Side-chain swaps in a minibinder against a DUF403 domain-containing protein

A lone tryptophan stands out in the mostly helical, arginine-rich site considered here, on a DUF403 domain-containing protein from Pseudomonadota. The binder was a three-helix design of 63 residues.

Target sequence: MLLGRTASGLYWMYRYIERAENTARIVDAGLRMALTRTSDAPAEWSSVLVSSGADDGYRQKYETYAADTVSDYLLRDRDNPSSVLSCIECARSNARMVRTALTREAWESVNGAWLAIRRALAQPIRASALPAILDEIKRETALILGSFYSTMLRNEIFNFAQIGAFVERADNTARILDVKYHLLLPSVSHVGTILDNYQWESILRCVAAHRSYRWVYDVQYKPMNIADYLILNGRMPRSLRYCYGRVVSSLEHLAKDYGVTHGCHETAAKIKQSLEDNTVERVFKSGLHEFLTDFIAKNNSLGLEIAQAYNFD

Starting binder: MSEEARYLYRKYKAVLDYYLFNQGDNPEIARLLARYYRRLDAARTAAELKRIFDEFIREISEF

Modelled complex:
């Protein structure tokens, strides 16, 4: 049985890797939206901060929403605990702590990502350099994922890492939808414009679902289809349903490995079941915003239950 | 091929394998992956492999 500190290190290593990738995608989506403007894009950059959960901290340091200050805050500011730099440093620190639990390839991928990203973010970011920096962050996180997928045994080590990744991913998908839920309401879809299409594309790009959405639902952006895809689709890797399928599967493997079932197993199974039993029509009828805020709260509570069950210190 | 090129090939192939396993039922992704597998297999230098992989990351990021 793994020590709680080791389980915590694996879980949080992957939570931070996932968060770094998510933040890079949110900034990239915001950059793409901002480039459609003839002037500054404070509304687009404000949306980026809110989508990443960083607006309150940002406003304590800055009074305006500008590309350079938002990018600096989200990517390299060490006072932002969710900046890409902070996340990759925390991921590397956790990986070092649990280094004997990792393959050489997995460790090298995390350490290499830390070195590359630290170097790329060492200086304030010029606007012309931002796309290349975002590409580098996404490249390094992809290399970590590939290394783990191809070299790690599917044991308790892998399962704690997987739980961390998918708890974080579920939070990110739900938060992005909740920040922008007003774009998915029937009243907004009634007005349907070219600007609305760009905003819907931004949602899908934030969760790496733009082209995969169009494969499933043709080229038309329909609010119920976007919500169905990102909440209830069992094959979309960043949907809430897919994430909870992975969380429950990993927790079940841990229960078998340790011969013990905890309250967190029942909690995760209930969340998974509620997603499997639901339809997008019911979600909209009961209230999309209310559904998403309830899900975020339950996902956070599950994270705490897992930490308690497995003695994360 | 050099030792560096062999190492990069294995790393980059592992990423393509990850996408194939997780998203290979999407025909657009399957076609993209098939093209990039062929390009990685044809590459001879570390520099070529790095360029090919950077292009892959940019294309897959659009999905």
């Amino acid at each position: 049985m793994l020590l709680g500190r080791t389980a915590s290190g694996l879980y949080w290593m992957y939570r931070y890797i996932e968060r770094a990738e998510n933040t890079a995608r949110i900034v990239d989506a915001g950059l793409r939206m901002a480039l459609t403007r003839t002037s500054d894009a404070p509304a687009e950059w404000s949306s980026v901060l809110v989508s990443s959960g960083a607006d309150d901290g940002y406003r304590q340091k800055y009074e305006t929403y500008a590309a350079d200050t938002v990018s600096d805050y989200l990517l390299r500011d060490r006072d932002n605990p969710s900046s890409v730099l902070s996340c990759i440093e925390c991921a590397r620190s956790n990986a070092r702590m649990v280094r004997t639990a990792l393959t050489r390839e997995a460790w090298e991928s995390v350490n290499g990502a830390w070195l590359a990203i630290r170097r790329a973010l060492a200086q304030p970011i010029r606007a012309s350099a931002l796309p290349a920096i975002l590409d580098e962050i996404k490249r390094e996180t992809a290399l970590i994922l590939g290394s783990f997928y191809s070299t790690m045994l599917r044991n308790e080590i892998f399962n704690f890492a997987q739980i961390g990744a998918f708890v974080e991913r579920a939070d990110n998908t739900a938060r992005i939808l909740d920040v922008k839920y007003h774009l998915l309401l029937p009243s907004v879809s009634h007005v349907g414009t070219i600007l609305d299409n760009y905003q819907w594309e931004s949602i899908l790009r934030c969760v790496a679902a733009h082209r995969s959405y169009r494969w499933v639902y043709d080229v038309q952006y329909k609010p119920m289809n976007i919500a169905d895809y990102l909440i209830l689709n069992g094959r979309m890797p960043r949907s809430l349903r897919y994430c909870y399928g992975r969380v429950v599967s990993s927790l079940e493997h841990l229960a078998k490995d340790y011969g013990v079932t905890h309250g967190c197993h029942e909690t995760a199974a209930k969340i998974k079941q509620s997603l499997e039993d639901n339809t997008v029509e019911r979600v909209f009828k009961s209230g999309l915003h209310e559904f998403l805020t309830d899900f975020i709260a339950k996902n956070n509570s599950l994270g705490l239950e897992i930490a308690q069950a497995y003695n994360f210190d | 091929m050099s030792e560096e090129a062999r190492y990069l090939y294995r790393k980059y192939k592992a990423v393509l394998d990850y996408y194939l396993f997780n998203q290979g039922d999407n025909p657009e992704i399957a076609r993209l992956l098939a093209r990039y597998y062929r390009r990685l297999d044809a590459a001879r230098t570390a520099a070529e492999l790095k360029r090919i992989f950077d292009e892959f990351i940019r294309e897959i990021s659009e999905f």

All structures and binding changes came from a model's prediction and assessment of each interface, with nothing measured. Each mutant carried one or more binder swaps and was compared with the running best it was built on, initially the starting design.

1. For binding to the target, p.Val15Met was predicted to be detrimental. It replaced a compact, branched side chain in helix 1 with a longer, flexible one. Neither the start nor the mutant could be placed reliably on the target, so contacts could not explain the loss. Valine stayed.

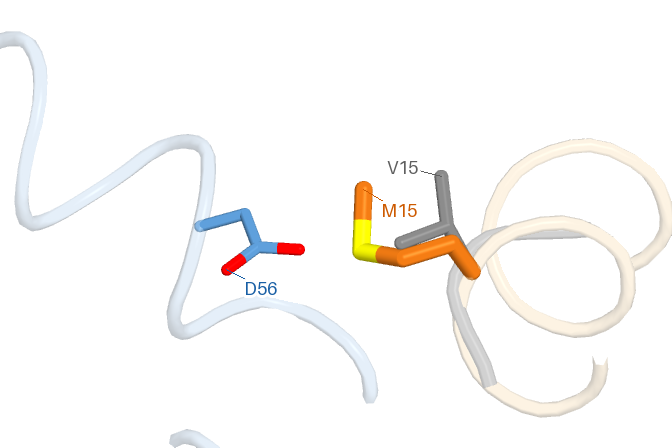
The p.Val15Met swap, with the old binder laid onto the new pose, the old side chain in gray, the new one in orange and target Asp56 in blue. Here and below, any dashes link polar atoms that lie close in one sampled model; the description keeps to bonds found in a majority of the models.

2. The computed annotation for p.Asp17Met + p.Tyr18Ile + p.Ser61Tyr was affinity-reducing. Helix 1 gave up a charge and an aromatic ring, while helix 3 gained a ring. The binding mode remained uncertain, no single swap could be blamed, and all three were dropped.

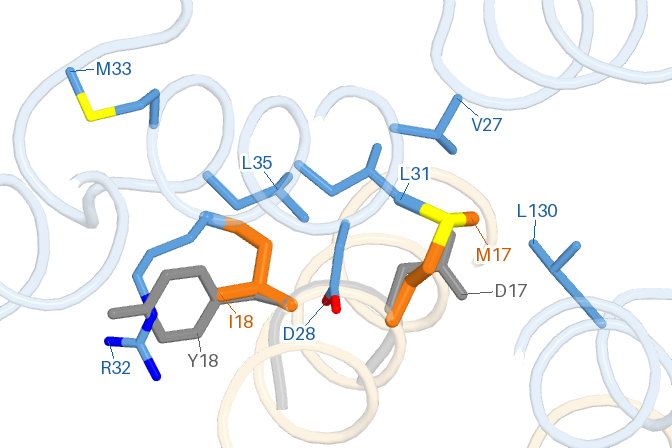
The p.Tyr18Ile and p.Asp17Met swaps, with the old binder laid onto the new pose near target residues including Leu31, Arg32 and Leu35.

3. Scoring p.Tyr7Lys suggested essentially unchanged predicted binding. This helix 1 position went from aromatic to positively charged, with no dependable contacts on either side of the comparison. The start remained the running best.

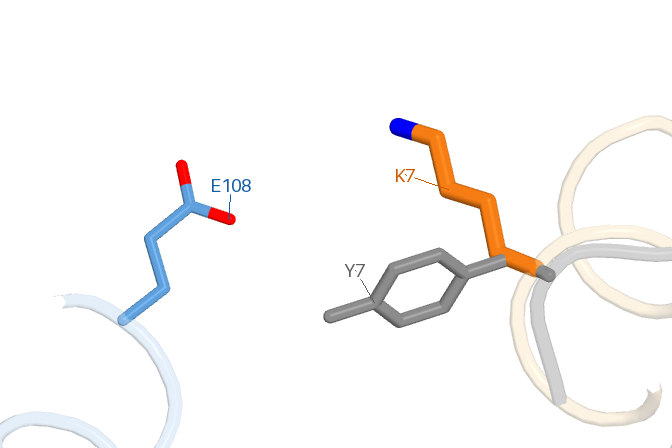
The p.Tyr7Lys swap, shown with target Glu108.

4. With p.Glu28Arg + p.Glu62Asn + p.Phe63Leu, the binder's modelled hold on the target loosened. The swaps reversed a charge in helix 2, removed one in helix 3 and took the ring off the last residue. Losing acids might suit an arginine-rich site poorly, but there was no trustworthy complex to check that against. None was kept.

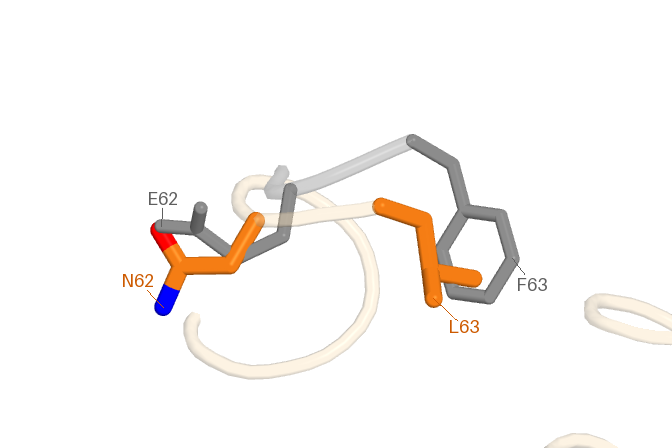
The p.Phe63Leu and p.Glu62Asn swaps, with the old binder laid onto the new pose and no target residue near enough to draw.

5. When p.Ala14Val + p.Phe21Tyr + p.Gln23Ile was evaluated for its predicted effect on binding, the call was unfavorable. Helix 1 gained a hydroxyl and two beta-branched residues, which generally favor helices less than alanine does. The binder's placement was still unresolved, leaving the cause open, and the set was discarded.

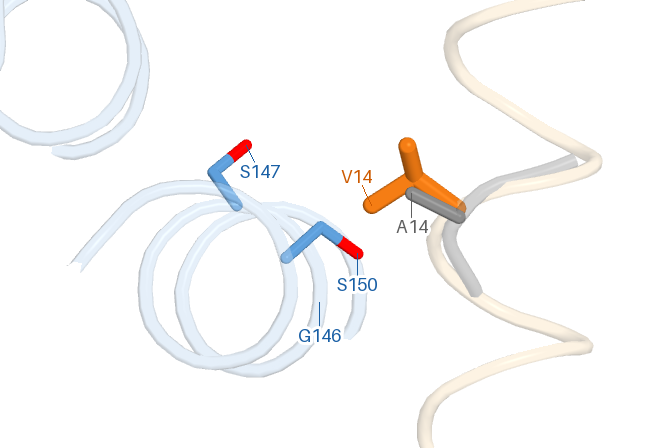
The p.Ala14Val swap, shown with target Gly146, Ser147 and Ser150.

6. For predicted binding, p.Tyr7Phe was roughly neutral. It kept the ring in helix 1 and removed only the hydroxyl. Like lysine at this position, phenylalanine left the binder without a well-defined place on the target, and tyrosine was retained.

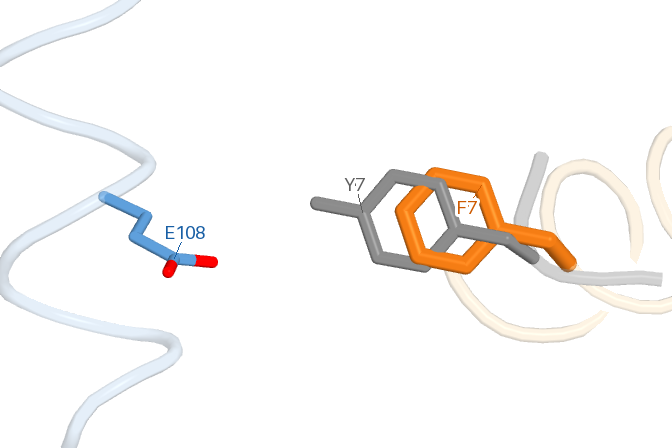
The p.Tyr7Phe swap, shown with target Glu108.

7. The computed annotation for p.Asn22His was strongly affinity-enhancing. Where the asparagine version had no reliable placement, the complex now took definite shape, with binder His22 in helix 1 both hydrogen bonding to target Tyr242 and resting against it. An imidazole offers polar atoms and a flat ring together, which plausibly suited a tyrosine partner better than a small amide did. This mutant became the running best.

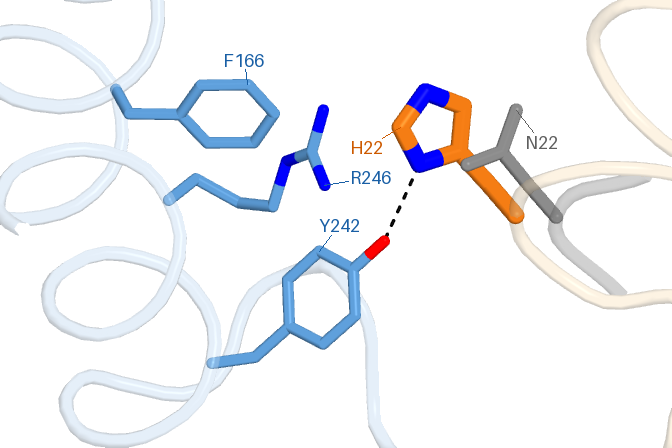
The p.Asn22His swap, shown with target Phe166, Tyr242 and Arg246.

8. With p.Glu28Leu + p.Ile57Tyr + p.Glu62Gln, the predicted hold on the target loosened. Binder Glu28 in helix 2 had formed a salt bridge with target Arg211, whereas leucine lay against target Trp215. In helix 3, binder Glu62 had paired with target Arg32 and Arg205, but glutamine only leaned on target Arg211. Binder Tyr57 kept isoleucine's packing against target Lys138 and Arg139, reached Ala142, and hydrogen bonded to the target's Arg25 and Lys138 backbone. Binder His22 also picked up target Phe166. The lost charge pairs may have outweighed these additions, although the swaps were not separated. All were dropped.

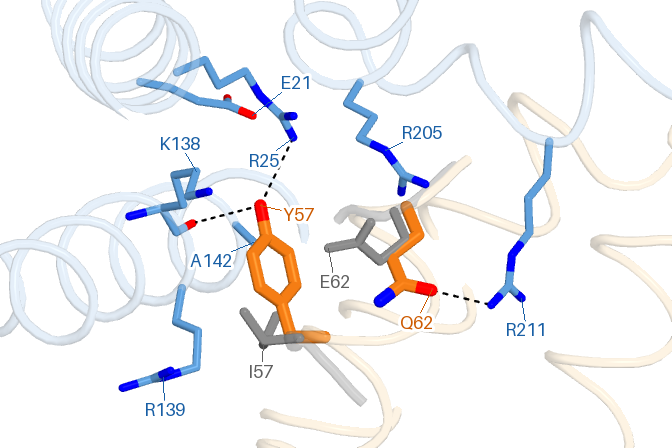
The p.Ile57Tyr and p.Glu62Gln swaps, with target residues including Arg25, Lys138, Arg139, Arg205 and Arg211.

9. Scoring p.Ser61Phe suggested far better predicted binding. Near the end of helix 3, serine had only grazed target Lys138, while phenylalanine packed against target Glu21, Arg25 and Lys138. Those charged residues have hydrocarbon stems, and the ring probably covered surface that serine was too small to reach. Elsewhere, binder His22 gained contact with target Phe166, and binder Glu62 made a main-chain hydrogen bond to the backbone of target Arg211. The swap was carried forward.

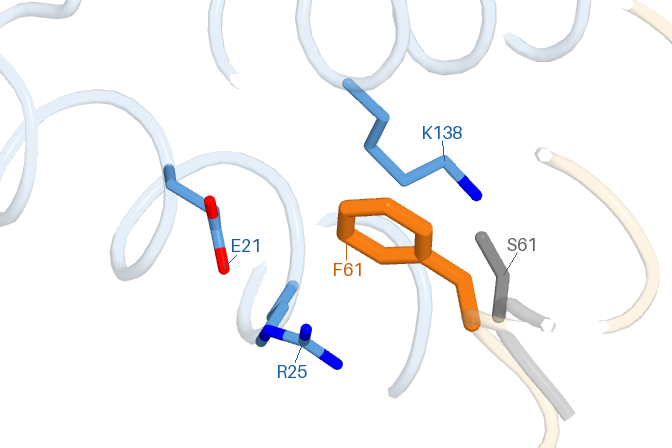
The p.Ser61Phe swap, shown with target Glu21, Arg25 and Lys138.

10. When p.Leu20Glu + p.Asp25Gly + p.Phe63Ser was evaluated, the call on predicted binding was favorable. Binder position 20 in helix 1 had no lasting target contact before or after, and loop position 25 only brushed target Arg235 either way. Binder Phe63 had packed against target Arg211 and used its backbone to hydrogen bond with the target's Ala209, His210 and Ser212; serine made backbone bonds to Ser212 alone. Binder Glu28 also lost its salt bridge to target Arg211. These contacts did not explain the gain, though a more polar surface or a more flexible loop might have helped. All three swaps entered the running best.

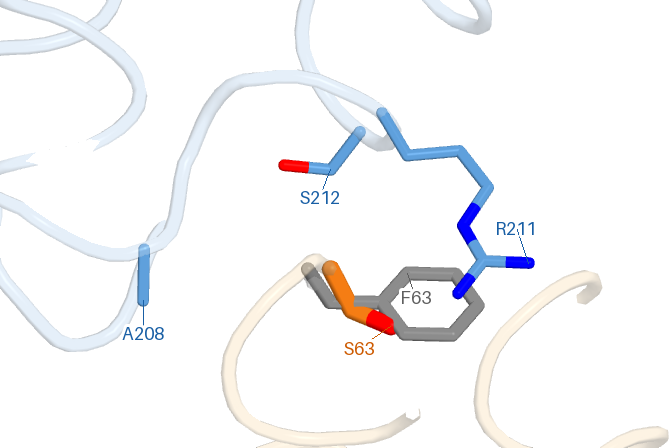
The p.Phe63Ser swap, shown with target Ala208, Arg211 and Ser212.

11. For binding, p.Tyr18Trp + p.His22Asn + p.Ser63Phe was predicted to be detrimental. In helix 1, binder Trp18 kept tyrosine's packing against target Leu145 and Tyr149 and added Gln162, but lost the hydrogen bond to target Arg169. Binder Asn22 bonded to that arginine and, through its backbone, to target Tyr242, yet lacked histidine's packing against Phe166 and Tyr242. Binder Phe63 added packing against target Arg211 and Ser212 and further backbone bonds, while binder Asn26 left target Trp215. Losing the histidine ring was a likely contributor, given mutant 7. The set was rejected.

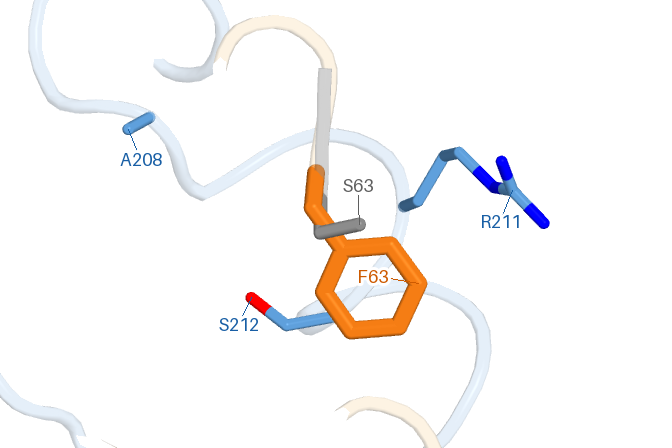
The p.Ser63Phe swap of this mutant, shown with target Ala208, Arg211 and Ser212.

12. The computed annotation for p.Tyr18Leu + p.Glu28Pro + p.Ile57Glu was strongly affinity-reducing, and the binder could no longer be positioned with confidence. Leucine lacked the ring and hydroxyl of binder Tyr18, which had engaged target Leu145, Tyr149 and Arg169. Proline constrained the start of helix 2, where glutamate had touched target Trp215. Binder Glu57 put a charge where isoleucine had packed against target Lys138 and Arg139. Any of these could have done the damage, and none was kept.

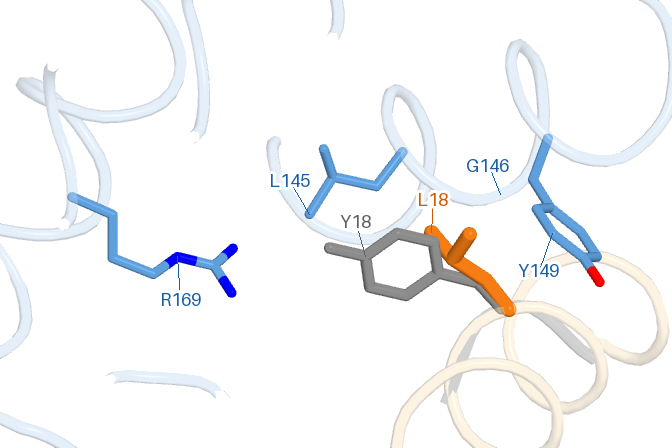
The p.Tyr18Leu swap, with the mutant laid onto the earlier design's pose beside target Leu145, Gly146, Tyr149 and Arg169.

13. Scoring p.Ser63Phe alone suggested about the same predicted binding. The ring added packing against target Arg211 and Ser212, and main-chain pairing moved from Ser212 to the target's Ala209 and His210, though a hydrogen bond to Ser212 persisted. The backbone of binder Gly25 gained a bond to target Arg235, while binder Glu59 lost its salt bridge to target Arg211. Serine stayed. By inference, the outcomes of mutants 10 and 11 owed more to their other swaps.

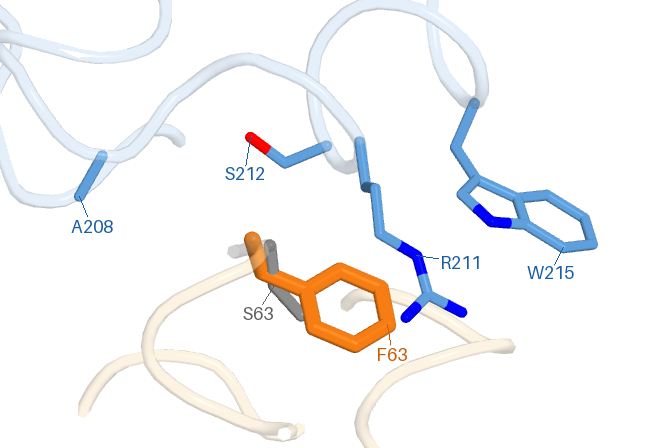
The p.Ser63Phe swap, shown with target Ala208, Arg211, Ser212 and Trp215.

14. With p.Asp17Val, the binder's modelled hold loosened. Aspartate in helix 1 had rested against target Tyr149, whereas valine found no consistent partner. Keeping that contact apparently mattered more than adding hydrophobicity, and aspartate was retained.

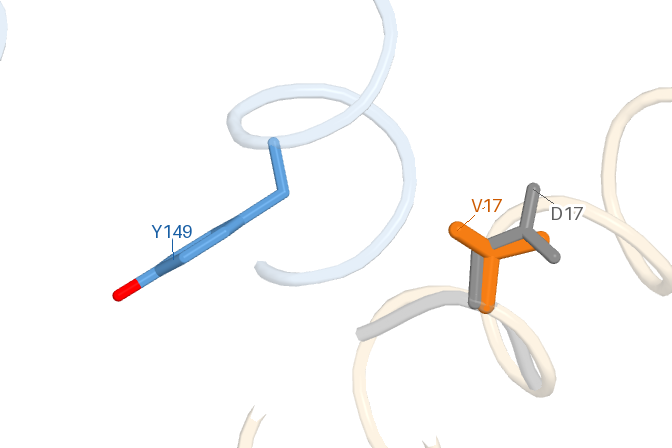
The p.Asp17Val swap, shown with target Tyr149.

The best design overall was mutant 10, carrying p.Leu20Glu + p.Asn22His + p.Asp25Gly + p.Ser61Phe + p.Phe63Ser. It had a confidently modelled interface and was predicted to bind far better than the start.

Final binder: MSEEARYLYRKYKAVLDYYEFHQGGNPEIARLLARYYRRLDAARTAAELKRIFDEFIREIFES

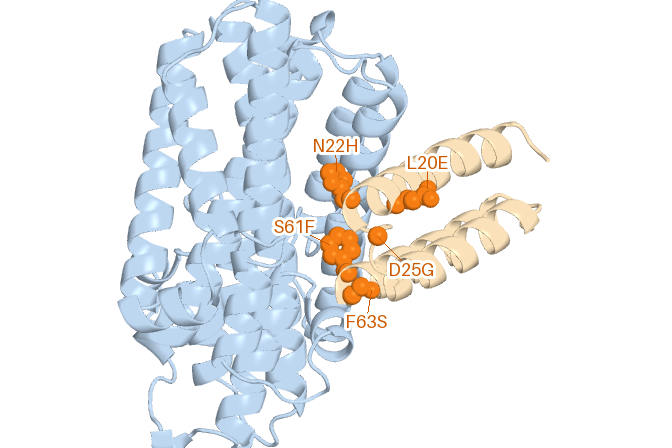
The whole final complex, with the target in pale blue, the binder in pale orange and side chains that differ from the start as orange spheres.

The predictions most clearly favored two rings on the binder: His22, polar and flat, against target Phe166 and Tyr242, and hydrophobic Phe61 against target Glu21, Arg25 and Lys138. They also favored keeping binder Asp17 beside target Tyr149. Less directly, since they changed only in combinations, the results supported the binder's hydrogen-bonding aromatic Tyr18, aliphatic Ile57 and acidic Glu62.

In the final model, binder Val15 and Phe53 supplied nonpolar packing around target Leu143, and binder residues 26 to 28 lay against target Trp215. The binder's Asp54, Glu59 and Glu62 paired with target Arg139, Arg211 and Arg32, respectively. Binder positions 7 and 63 tolerated the single swaps tried. The predictions argued against small, ringless residues at binder positions 22 and 61, valine at 17 and, more tentatively, removing acids that faced the target's arginines.